# Mutating a minibinder against the sensor of ECF-type sigma factor

The target was the sensor of ECF-type sigma factor from Bacteroidota, or possibly one domain of it.

Target sequence: MKKVFFGTALFLLTTFALQAQRDHLNTQKKERIEAYKIAFFTERLQLTPDESKAFWPLFNEFENEQDKLKEKYNLRGKKIELLSDEEVRDFIMKHLEMEREQVNLRRDYTMQFMEVLPIRKVALLQKTDTEFKKKLLQEMRKRRQQRGNN

Starting binder: DDDDDDDDDIKELAEYLYNITGNPTVVEAFLQFLNGPDPSEEEWDKYVDIILSNNLTYSELIELIIIFIFDD

Structure prediction before any mutation:
Amino acid sequence: MKKVFFGTALFLLTTFALQAQRDHLNTQKKERIEAYKIAFFTERLQLTPDESKAFWPLFNEFENEQDKLKEKYNLRGKKIELLSDEEVRDFIMKHLEMEREQVNLRRDYTMQFMEVLPIRKVALLQKTDTEFKKKLLQEMRKRRQQRGNN
Amino acid sequence: DDDDDDDDDIKELAEYLYNITGNPTVVEAFLQFLNGPDPSEEEWDKYVDIILSNNLTYSELIELIIIFIFDD
Repeated sequence: MKKVFFGTALFLLTTFALQAQRDHLNTQKKERIEAYKIAFFTERLQLTPDESKAFWPLFNEFENEQDKLKEKYNLRGKKIELLSDEEVRDFIMKHLEMEREQVNLRRDYTMQFMEVLPIRKVALLQKTDTEFKKKLLQEMRKRRQQRGNN
Repeated sequence: DDDDDDDDDIKELAEYLYNITGNPTVVEAFLQFLNGPDPSEEEWDKYVDIILSNNLTYSELIELIIIFIFDD
């Protein structure tokens, strides 16, 4: 009884420790990507320290609201070929409504960005965002090809 | 380092991409972008435009990078 209980408790402790270490390493990777994003935007938009201080809390809030919006509609994983015609109609209409709300969200935050950045830097924001995502995709391809090179 | 691990990784990536996009054209563009031959600059831009047309969030892109590309 004691040996079985001790072995079970030790197993649970070691699995918890391994999960905590994995989460810590993933958090470090996320922080490095965020630091790279901040450096990239700062350079491309030529953000001053005052502009950066005001901009990043707003941009981070905007990103969180985009995630919430996708979660609200929960259109992930729907396989159209498995749905009835009425379910497909509902999916189409919900997707369009989500797009409407995404545009409204972007409009509302763009107005807030205009309060903290010069308007010409706000005009470059979408291009800067797209360029950074392209660089992330480039890094993914580079790393993927290194793994395939056995 | 056997081929089965690589095939399972690709299947998992494709399933994840299909779950977040619902679009097999985006999934195929992603797989060609990651695993295909070196594209011309024009082909590269085409794949990237298809991939980014699905409004992937930073959370989704970061998850792809960490879970499927840079597993330690």

All structures and effects on binding were computed, so each should be read as a prediction rather than a measurement.

## 1. Tyr58 to Ser and Ile69 to Met

The first mutant changed binder Tyr58 to Ser and Ile69 to Met. Tyr58 had nestled among target residues including Phe59, Phe132 and Leu136, hydrogen-bonding to Asp129. Ile69 had touched target Met140, Arg143 and Arg144.

With both mutations, the design was predicted to bind worse, so the starting binder remained the baseline. Ser58 hydrogen-bonded to target Glu63 and Asp129 but lost most of the ring's packing, while Met69 touched only target Arg143. Either loss could have been responsible.

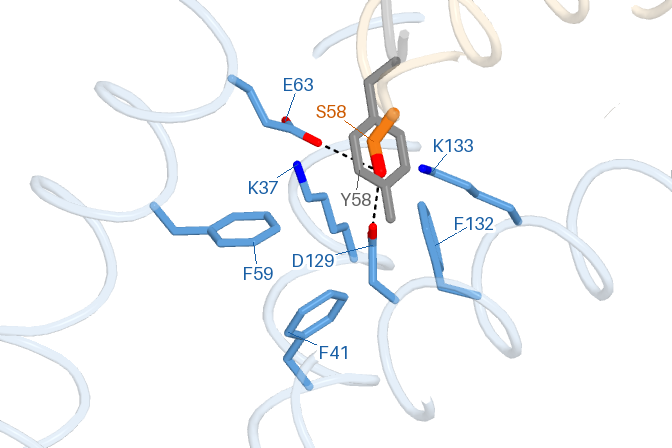
Tyr58 (gray) to Ser (orange), with target residues in blue, including Phe59, Glu63, Asp129 and Phe132. These views use one predicted model apiece and draw its polar contacts as dashes; the description keeps to bonds found in a majority of the models.

## 2. Gly36 to Asn

Binder Gly36, a loop residue that only grazed target Arg141 and Gln145, became Asn.

The model indicated improved binding, and this mutant became the baseline. Asn36 made a backbone hydrogen bond to target Arg141. Binder Asp49 gained a salt bridge to target Lys134, while binder Asp38 lost one to target Arg141. Replacing flexible glycine may have steadied the loop.

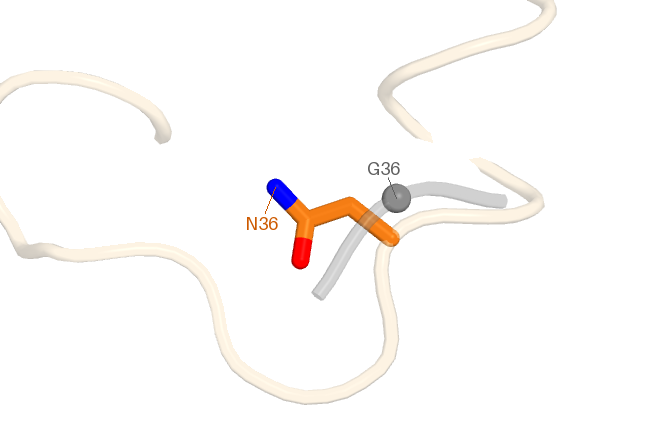
Gly36 to Asn, with no target residue near enough to draw.

## 3. Asn19 to His and Asn55 to Tyr

Binder Asn19 became His and Asn55 became Tyr. They had made backbone hydrogen bonds to target Gly77 and Lys70, respectively.

This mutant underperformed the baseline in the prediction and was dropped. Both bonds survived and Tyr55 reached target His95, but binder Asp49 and Leu56 lost their links to target Lys134 and Lys133. Those losses may have outweighed the gains, though neither mutation was tested alone.

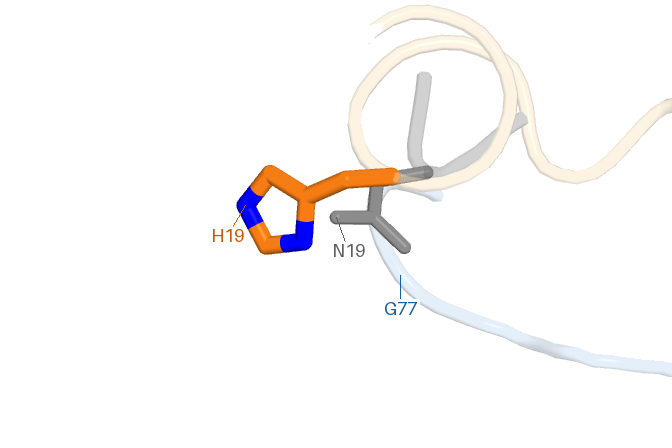
Asn19 to His beside target Gly77.

## 4. Phe70 to Ser

Binder Phe70, in the C-terminal tail, became Ser. Its ring had rested against target Lys29, Arg32, Ile33 and Tyr36.

Relative to the baseline, the mutation lowered predicted affinity and was discarded. Ser70 merely brushed target Asn26 and Lys29, probably being too small and polar to cover the same surface.

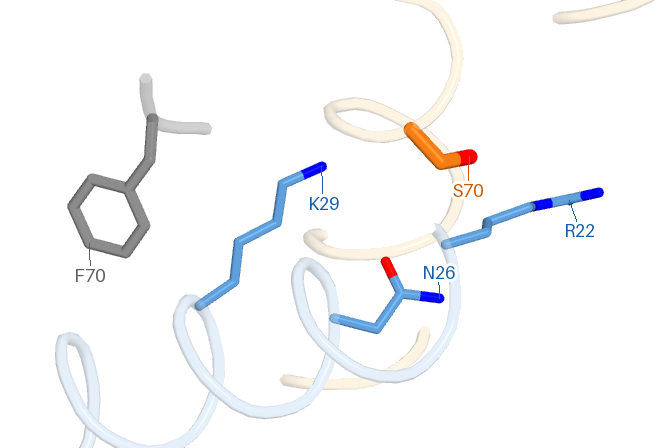
Phe70 to Ser near target Arg22, Asn26 and Lys29, with the old binder overlaid on the new pose.

## 5. Glu60 to Gln

Binder Glu60, on helix 4, became Gln. It had formed salt bridges with target Lys70 and Arg76.

With Gln60 in place, the design was predicted to bind better and became the baseline. Both bridges disappeared, although packing against target Lys70 remained. Binder Tyr18 and Asn19 gained hydrogen bonds to the backbone of target Ile80 and Leu75, respectively. Removing the charge may have let this target loop settle differently against helix 1.

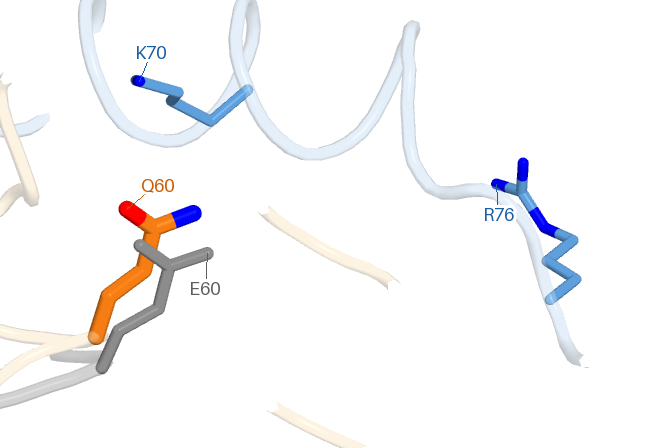
Glu60 to Gln with target Lys70 and Arg76.

## 6. Ile69 to Met

Binder Ile69 became Met, this time alone. In the current baseline it touched target Ile33, Glu139 and Met140 and made a backbone hydrogen bond to Lys29.

Modelling showed severely impaired binding, so Ile69 stayed. Met69 contacted only target Arg143, suggesting that a flexible, unbranched chain could not substitute for isoleucine's compact shape. The first mutant's result therefore could not be assigned to Ser58 alone.

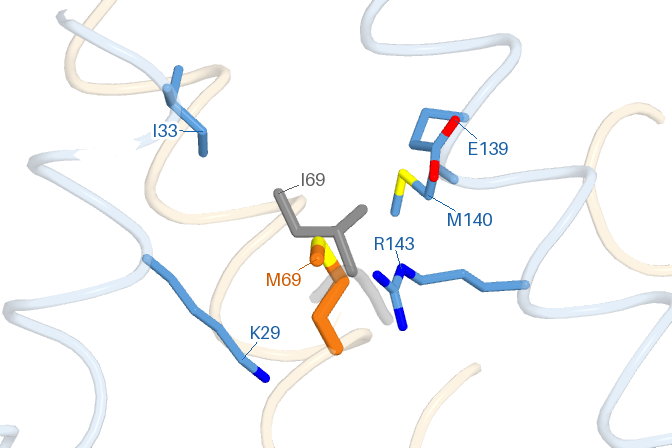
Ile69 to Met among target Lys29, Ile33, Glu139, Met140 and Arg143.

## 7. Val48 to Lys and Ile67 to Asp

Binder Val48, which lay against target Lys134 and Leu137, became Lys. Binder Ile67, scarcely in contact with target Lys29, became Asp.

The mutant was computed to fall short of the baseline and was set aside. Lys48 kept valine's contacts, and Asp67 formed a salt bridge with target Arg22. A positive charge beside target Lys134 may have been costly, but the two effects were not separated.

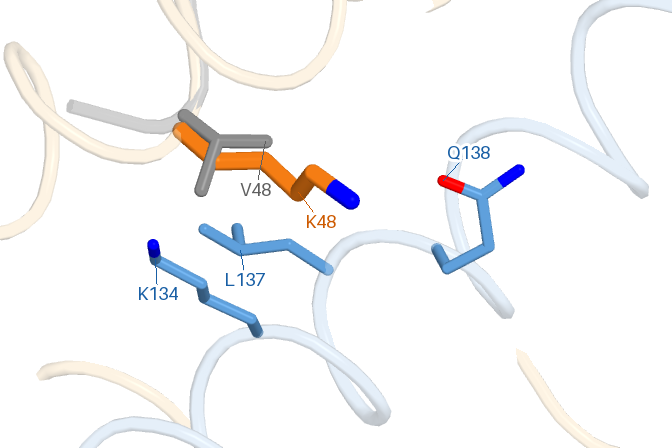
Val48 to Lys with target Lys134, Leu137 and Gln138.

## 8. Phe33 to Leu and Pro39 to Leu

Binder Phe33, on helix 2, and Pro39, in the following loop, both became Leu. Each had leaned on target Arg141, and Phe33 also touched target Met140.

Together the mutations raised predicted affinity and were carried forward. Leu33 still met target Met140, and Leu39 kept a backbone hydrogen bond to target Arg141, but neither packed against that arginine. The contacts did not explain the gain or single out either mutation.

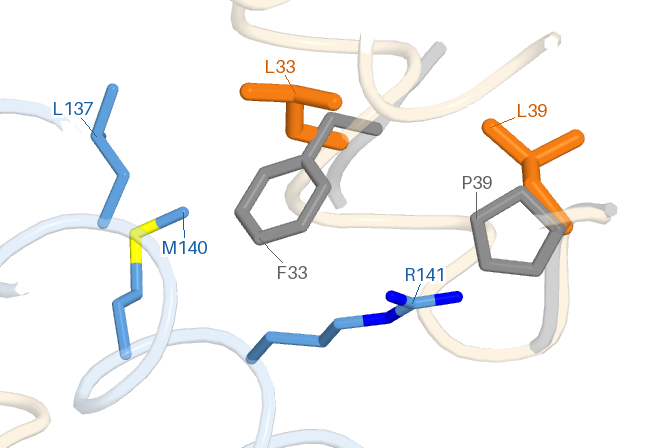
Phe33 to Leu and Pro39 to Leu near target Leu137, Met140 and Arg141.

## 9. Ile69 to Glu and Phe70 to Ser

Binder Ile69 became Glu and Phe70 became Ser. Between them, they had covered a target patch including Ile33, Tyr36 and Met140.

With this pair in place, the design was expected to bind far worse, and the baseline stood. Glu69 formed salt bridges with target Lys29 and Arg143, while Ser70 hardly reached the target. Charge pairing apparently could not replace the hydrophobic packing.

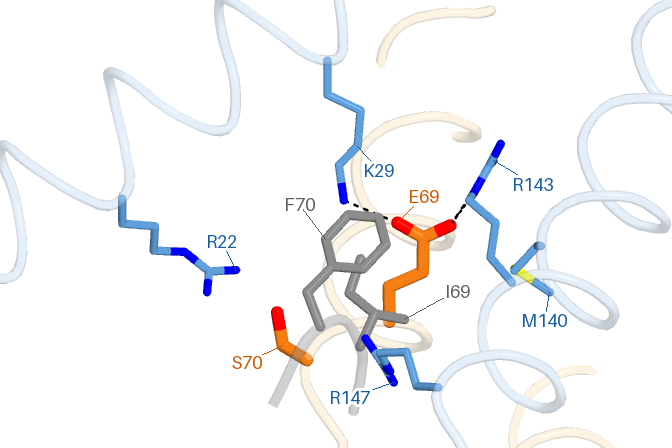
Ile69 to Glu and Phe70 to Ser near target Lys29, Met140 and Arg143, with the old binder overlaid on the new pose.

## 10. Ile69 to Tyr

Binder Ile69, lodged between target Ile33 and Met140, became Tyr.

The model reported greatly impaired binding, and the mutation was rejected. Tyr69 made only a backbone hydrogen bond to target Arg143. Like Met and Glu, it lost isoleucine's packing partners, suggesting that the site selected for shape.

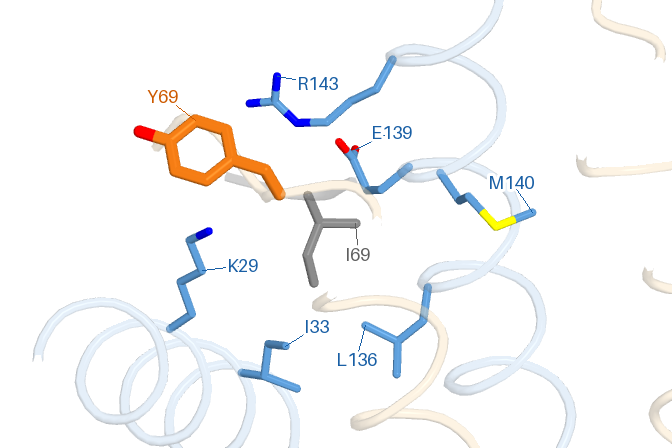
Ile69 to Tyr with target Ile33, Leu136, Met140 and Arg143.

## 11. Asp6 to Gln

Binder Asp6, on helix 1, became Gln. It had formed a salt bridge with target Arg147.

The mutant roughly matched the baseline in the prediction and was not adopted. Gln6 only skimmed target Arg144 and Arg147, so the bridge probably contributed little.

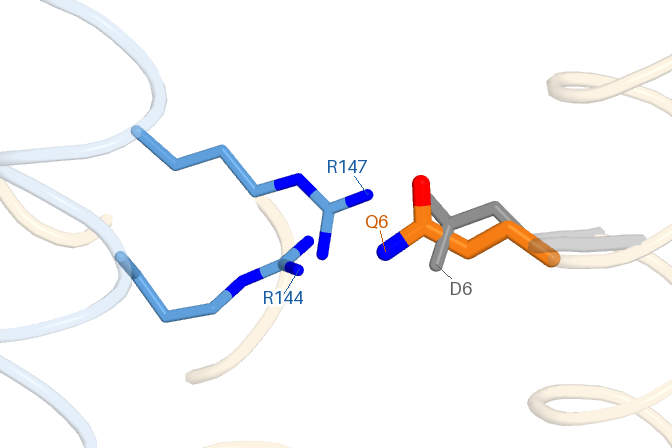
Asp6 to Gln near target Arg144 and Arg147.

## 12. Ile66 to Ala

Binder Ile66, on helix 4, became Ala. It had lain along target Asn26, Lys29 and Lys30, with a backbone hydrogen bond to Lys29.

The mutation reduced computed affinity, so Ile66 was retained. Ala66 barely reached target Lys29. The larger side chain probably mattered because lysines offer hydrocarbon stems for packing as well as charged tips.

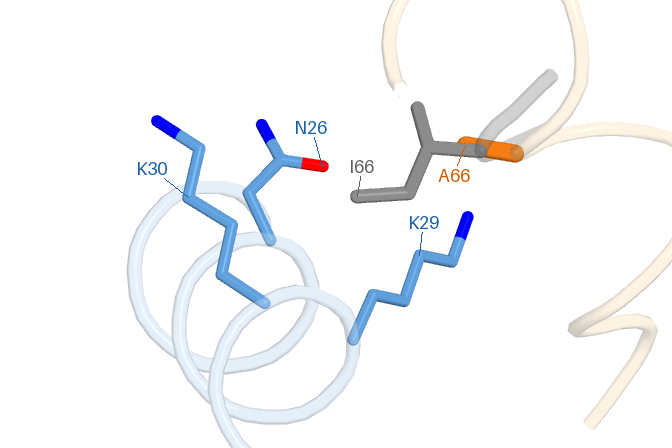
Ile66 to Ala beside target Asn26, Lys29 and Lys30.

## 13. Phe70 to Tyr

Binder Phe70, then touching target Lys29, Arg32, Ile33, Tyr36 and Glu139, became Tyr.

With Tyr70, the design was predicted to bind about as well, and the baseline was unchanged. The ring still met target Arg32, Ile33 and Glu139. Set beside the serine result, this suggested that aromatic bulk mattered and an added hydroxyl was tolerated.

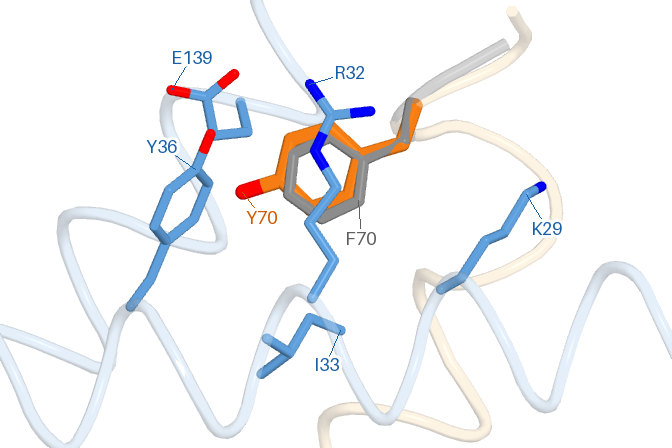
Phe70 to Tyr among target Lys29, Arg32, Ile33, Tyr36 and Glu139.

## 14. Trp44 to Gln

Binder Trp44, on helix 3, became Gln. It had rested on target Arg141.

Modelling pointed to impaired binding, and Trp44 stayed. Gln44 kept that contact and added a hydrogen bond to the same arginine. An extra polar bond was perhaps worth less than the broad indole surface.

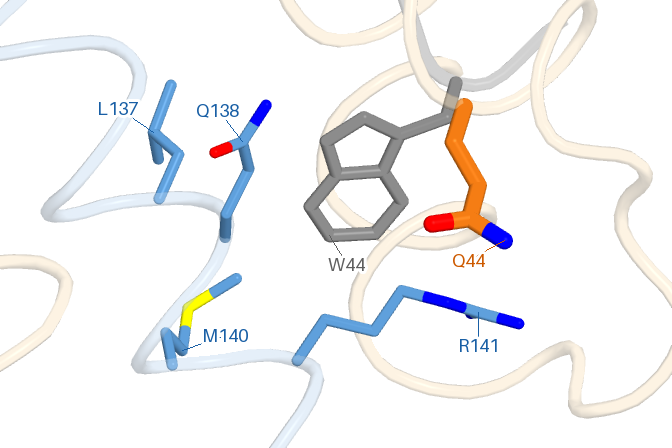
Trp44 to Gln with target Leu137, Gln138, Met140 and Arg141.

## 15. Asp6 to Tyr

Binder Asp6, the salt-bridge partner of target Arg147, became Tyr.

The mutant performed about level with the baseline in the model and was not kept. Tyr6 hydrogen-bonded to the same arginine. As with Gln, the charge here seemed dispensable.

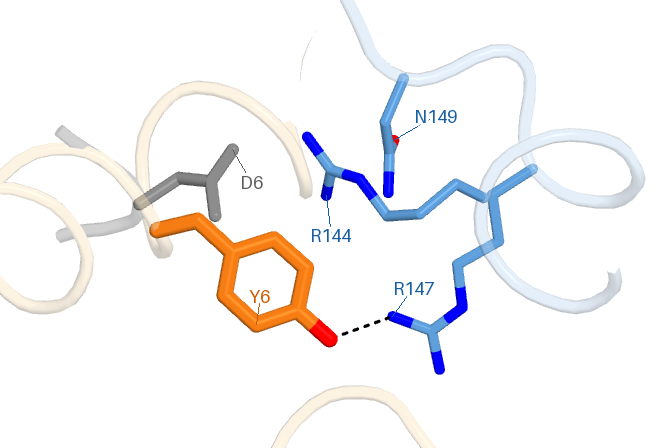
Asp6 to Tyr near target Arg144, Arg147 and Asn149.

## 16. Phe68 to Ile

Binder Phe68, at the end of helix 4, became Ile. It had contacted target Met140 and Arg144.

The mutation sharply lowered predicted affinity and was dropped. Ile68 reached only target Met140, and binder Ile66 and Ile69 lost their backbone hydrogen bonds to target Lys29. The ring may have helped position this whole segment.

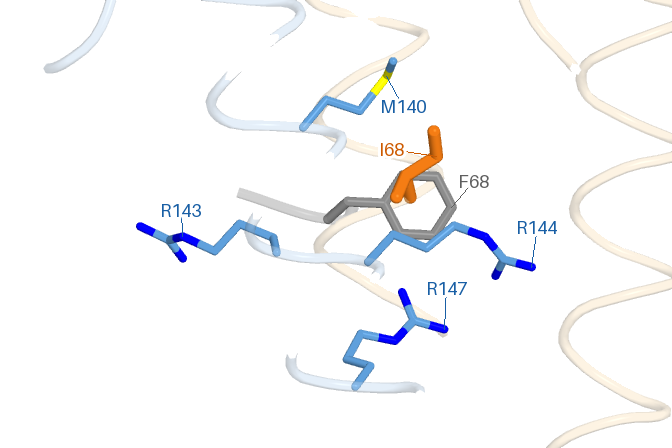
Phe68 to Ile with target Met140, Arg143, Arg144 and Arg147.

## 17. Leu52 to Trp

Binder Leu52, on helix 3, became Trp. It had fitted against target Lys133, Lys134 and Leu137.

With Trp52, the design was predicted to bind much worse, so Leu52 remained. Trp52 touched target Lys133 and Leu137 and hydrogen-bonded to the Lys133 backbone, but the binder shifted on the target. The indole was probably too bulky for the original fit.

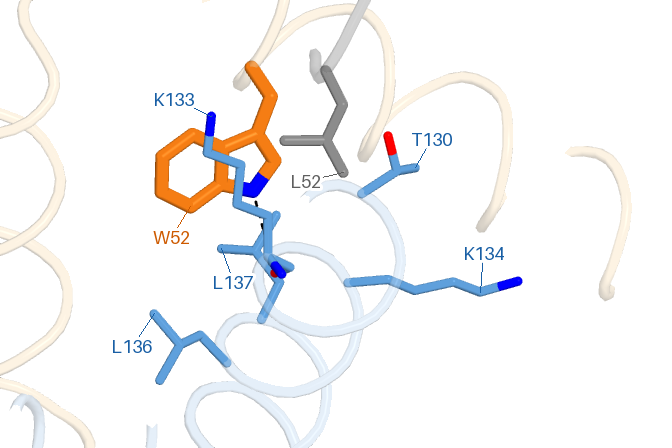
Leu52 to Trp among target Thr130, Lys133, Lys134, Leu136 and Leu137.

## 18. Asp71 to Gln

Binder Asp71, in the tail, became Gln. It had formed a salt bridge with target Lys29.

The model gave strongly impaired binding, and the mutation was discarded. Gln71 only brushed target Arg144, and the binder changed position. The bridge may have tethered the tail.

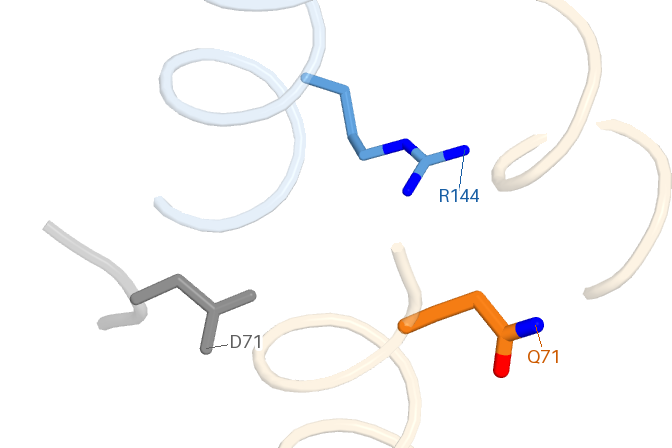
Asp71 to Gln near target Arg144, with the old binder overlaid on the new pose.

## 19. Asp71 to Ala

Binder Asp71, paired with target Lys29 in the baseline, became Ala.

This mutant fell far below the baseline in the prediction and was not retained. Ala71 made a backbone hydrogen bond to target Arg144, and the pose moved again. Similar results from a small and a larger neutral residue pointed to the lost charge as the likely cause.

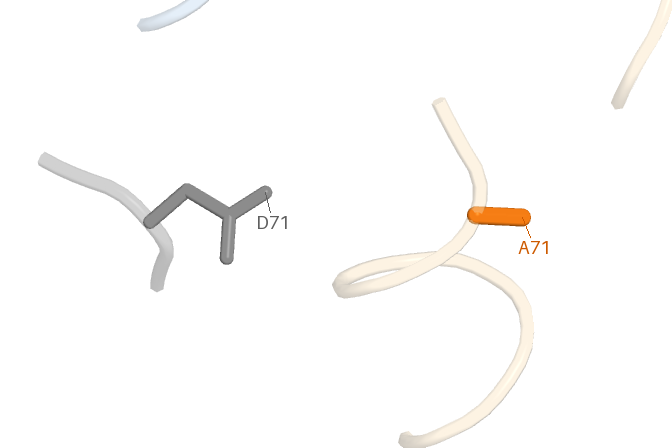
Asp71 to Ala, with the old binder overlaid on the new pose and no target residue near enough to draw.

## The resulting design

The best design was mutant 8, carrying Phe33 to Leu, Gly36 to Asn, Pro39 to Leu and Glu60 to Gln. It was predicted to bind far better than the starting binder, with a confidently modelled interface.

Final binder: DDDDDDDDDIKELAEYLYNITGNPTVVEAFLQLLNNPDLSEEEWDKYVDIILSNNLTYSQLIELIIIFIFDD

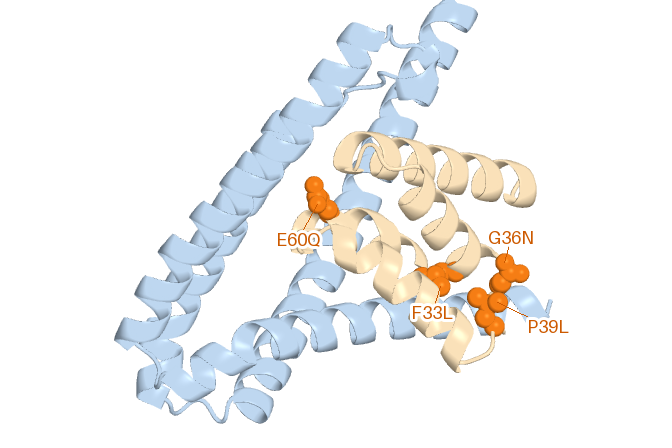
The final complex, with the target pale blue, the binder pale orange and the mutated side chains as orange spheres.

## What the target wanted from a binder

The predictions favored closely fitted hydrophobic side chains on binder helix 4 and the tail: branched Ile at 66 and 69, Phe at 68, and Phe or Tyr at 70. These spanned the target surface around Ile33 and Met140. On helix 3, they favored a medium-sized Leu at 52 and a broad Trp at 44. Binder Tyr58 made extensive contacts around target Phe59 and Phe132, although its contribution was never isolated.

The modelled value of charge depended on position. Acidic Asp71 was favored opposite target Lys29, neutral Gln60 was preferred beside target Lys70, and binder position 6 tolerated losing its charge. Asn36 and the Leu33 and Leu39 pair were also favored, for less certain reasons.

The predictions argued against shrinking binder positions 66, 68 or 70, reshaping 69, enlarging 52 or neutralizing 71. Although this target surface was rich in lysine and arginine, mutants that traded well-fitted packing for new salt bridges or hydrogen bonds were predicted to bind worse.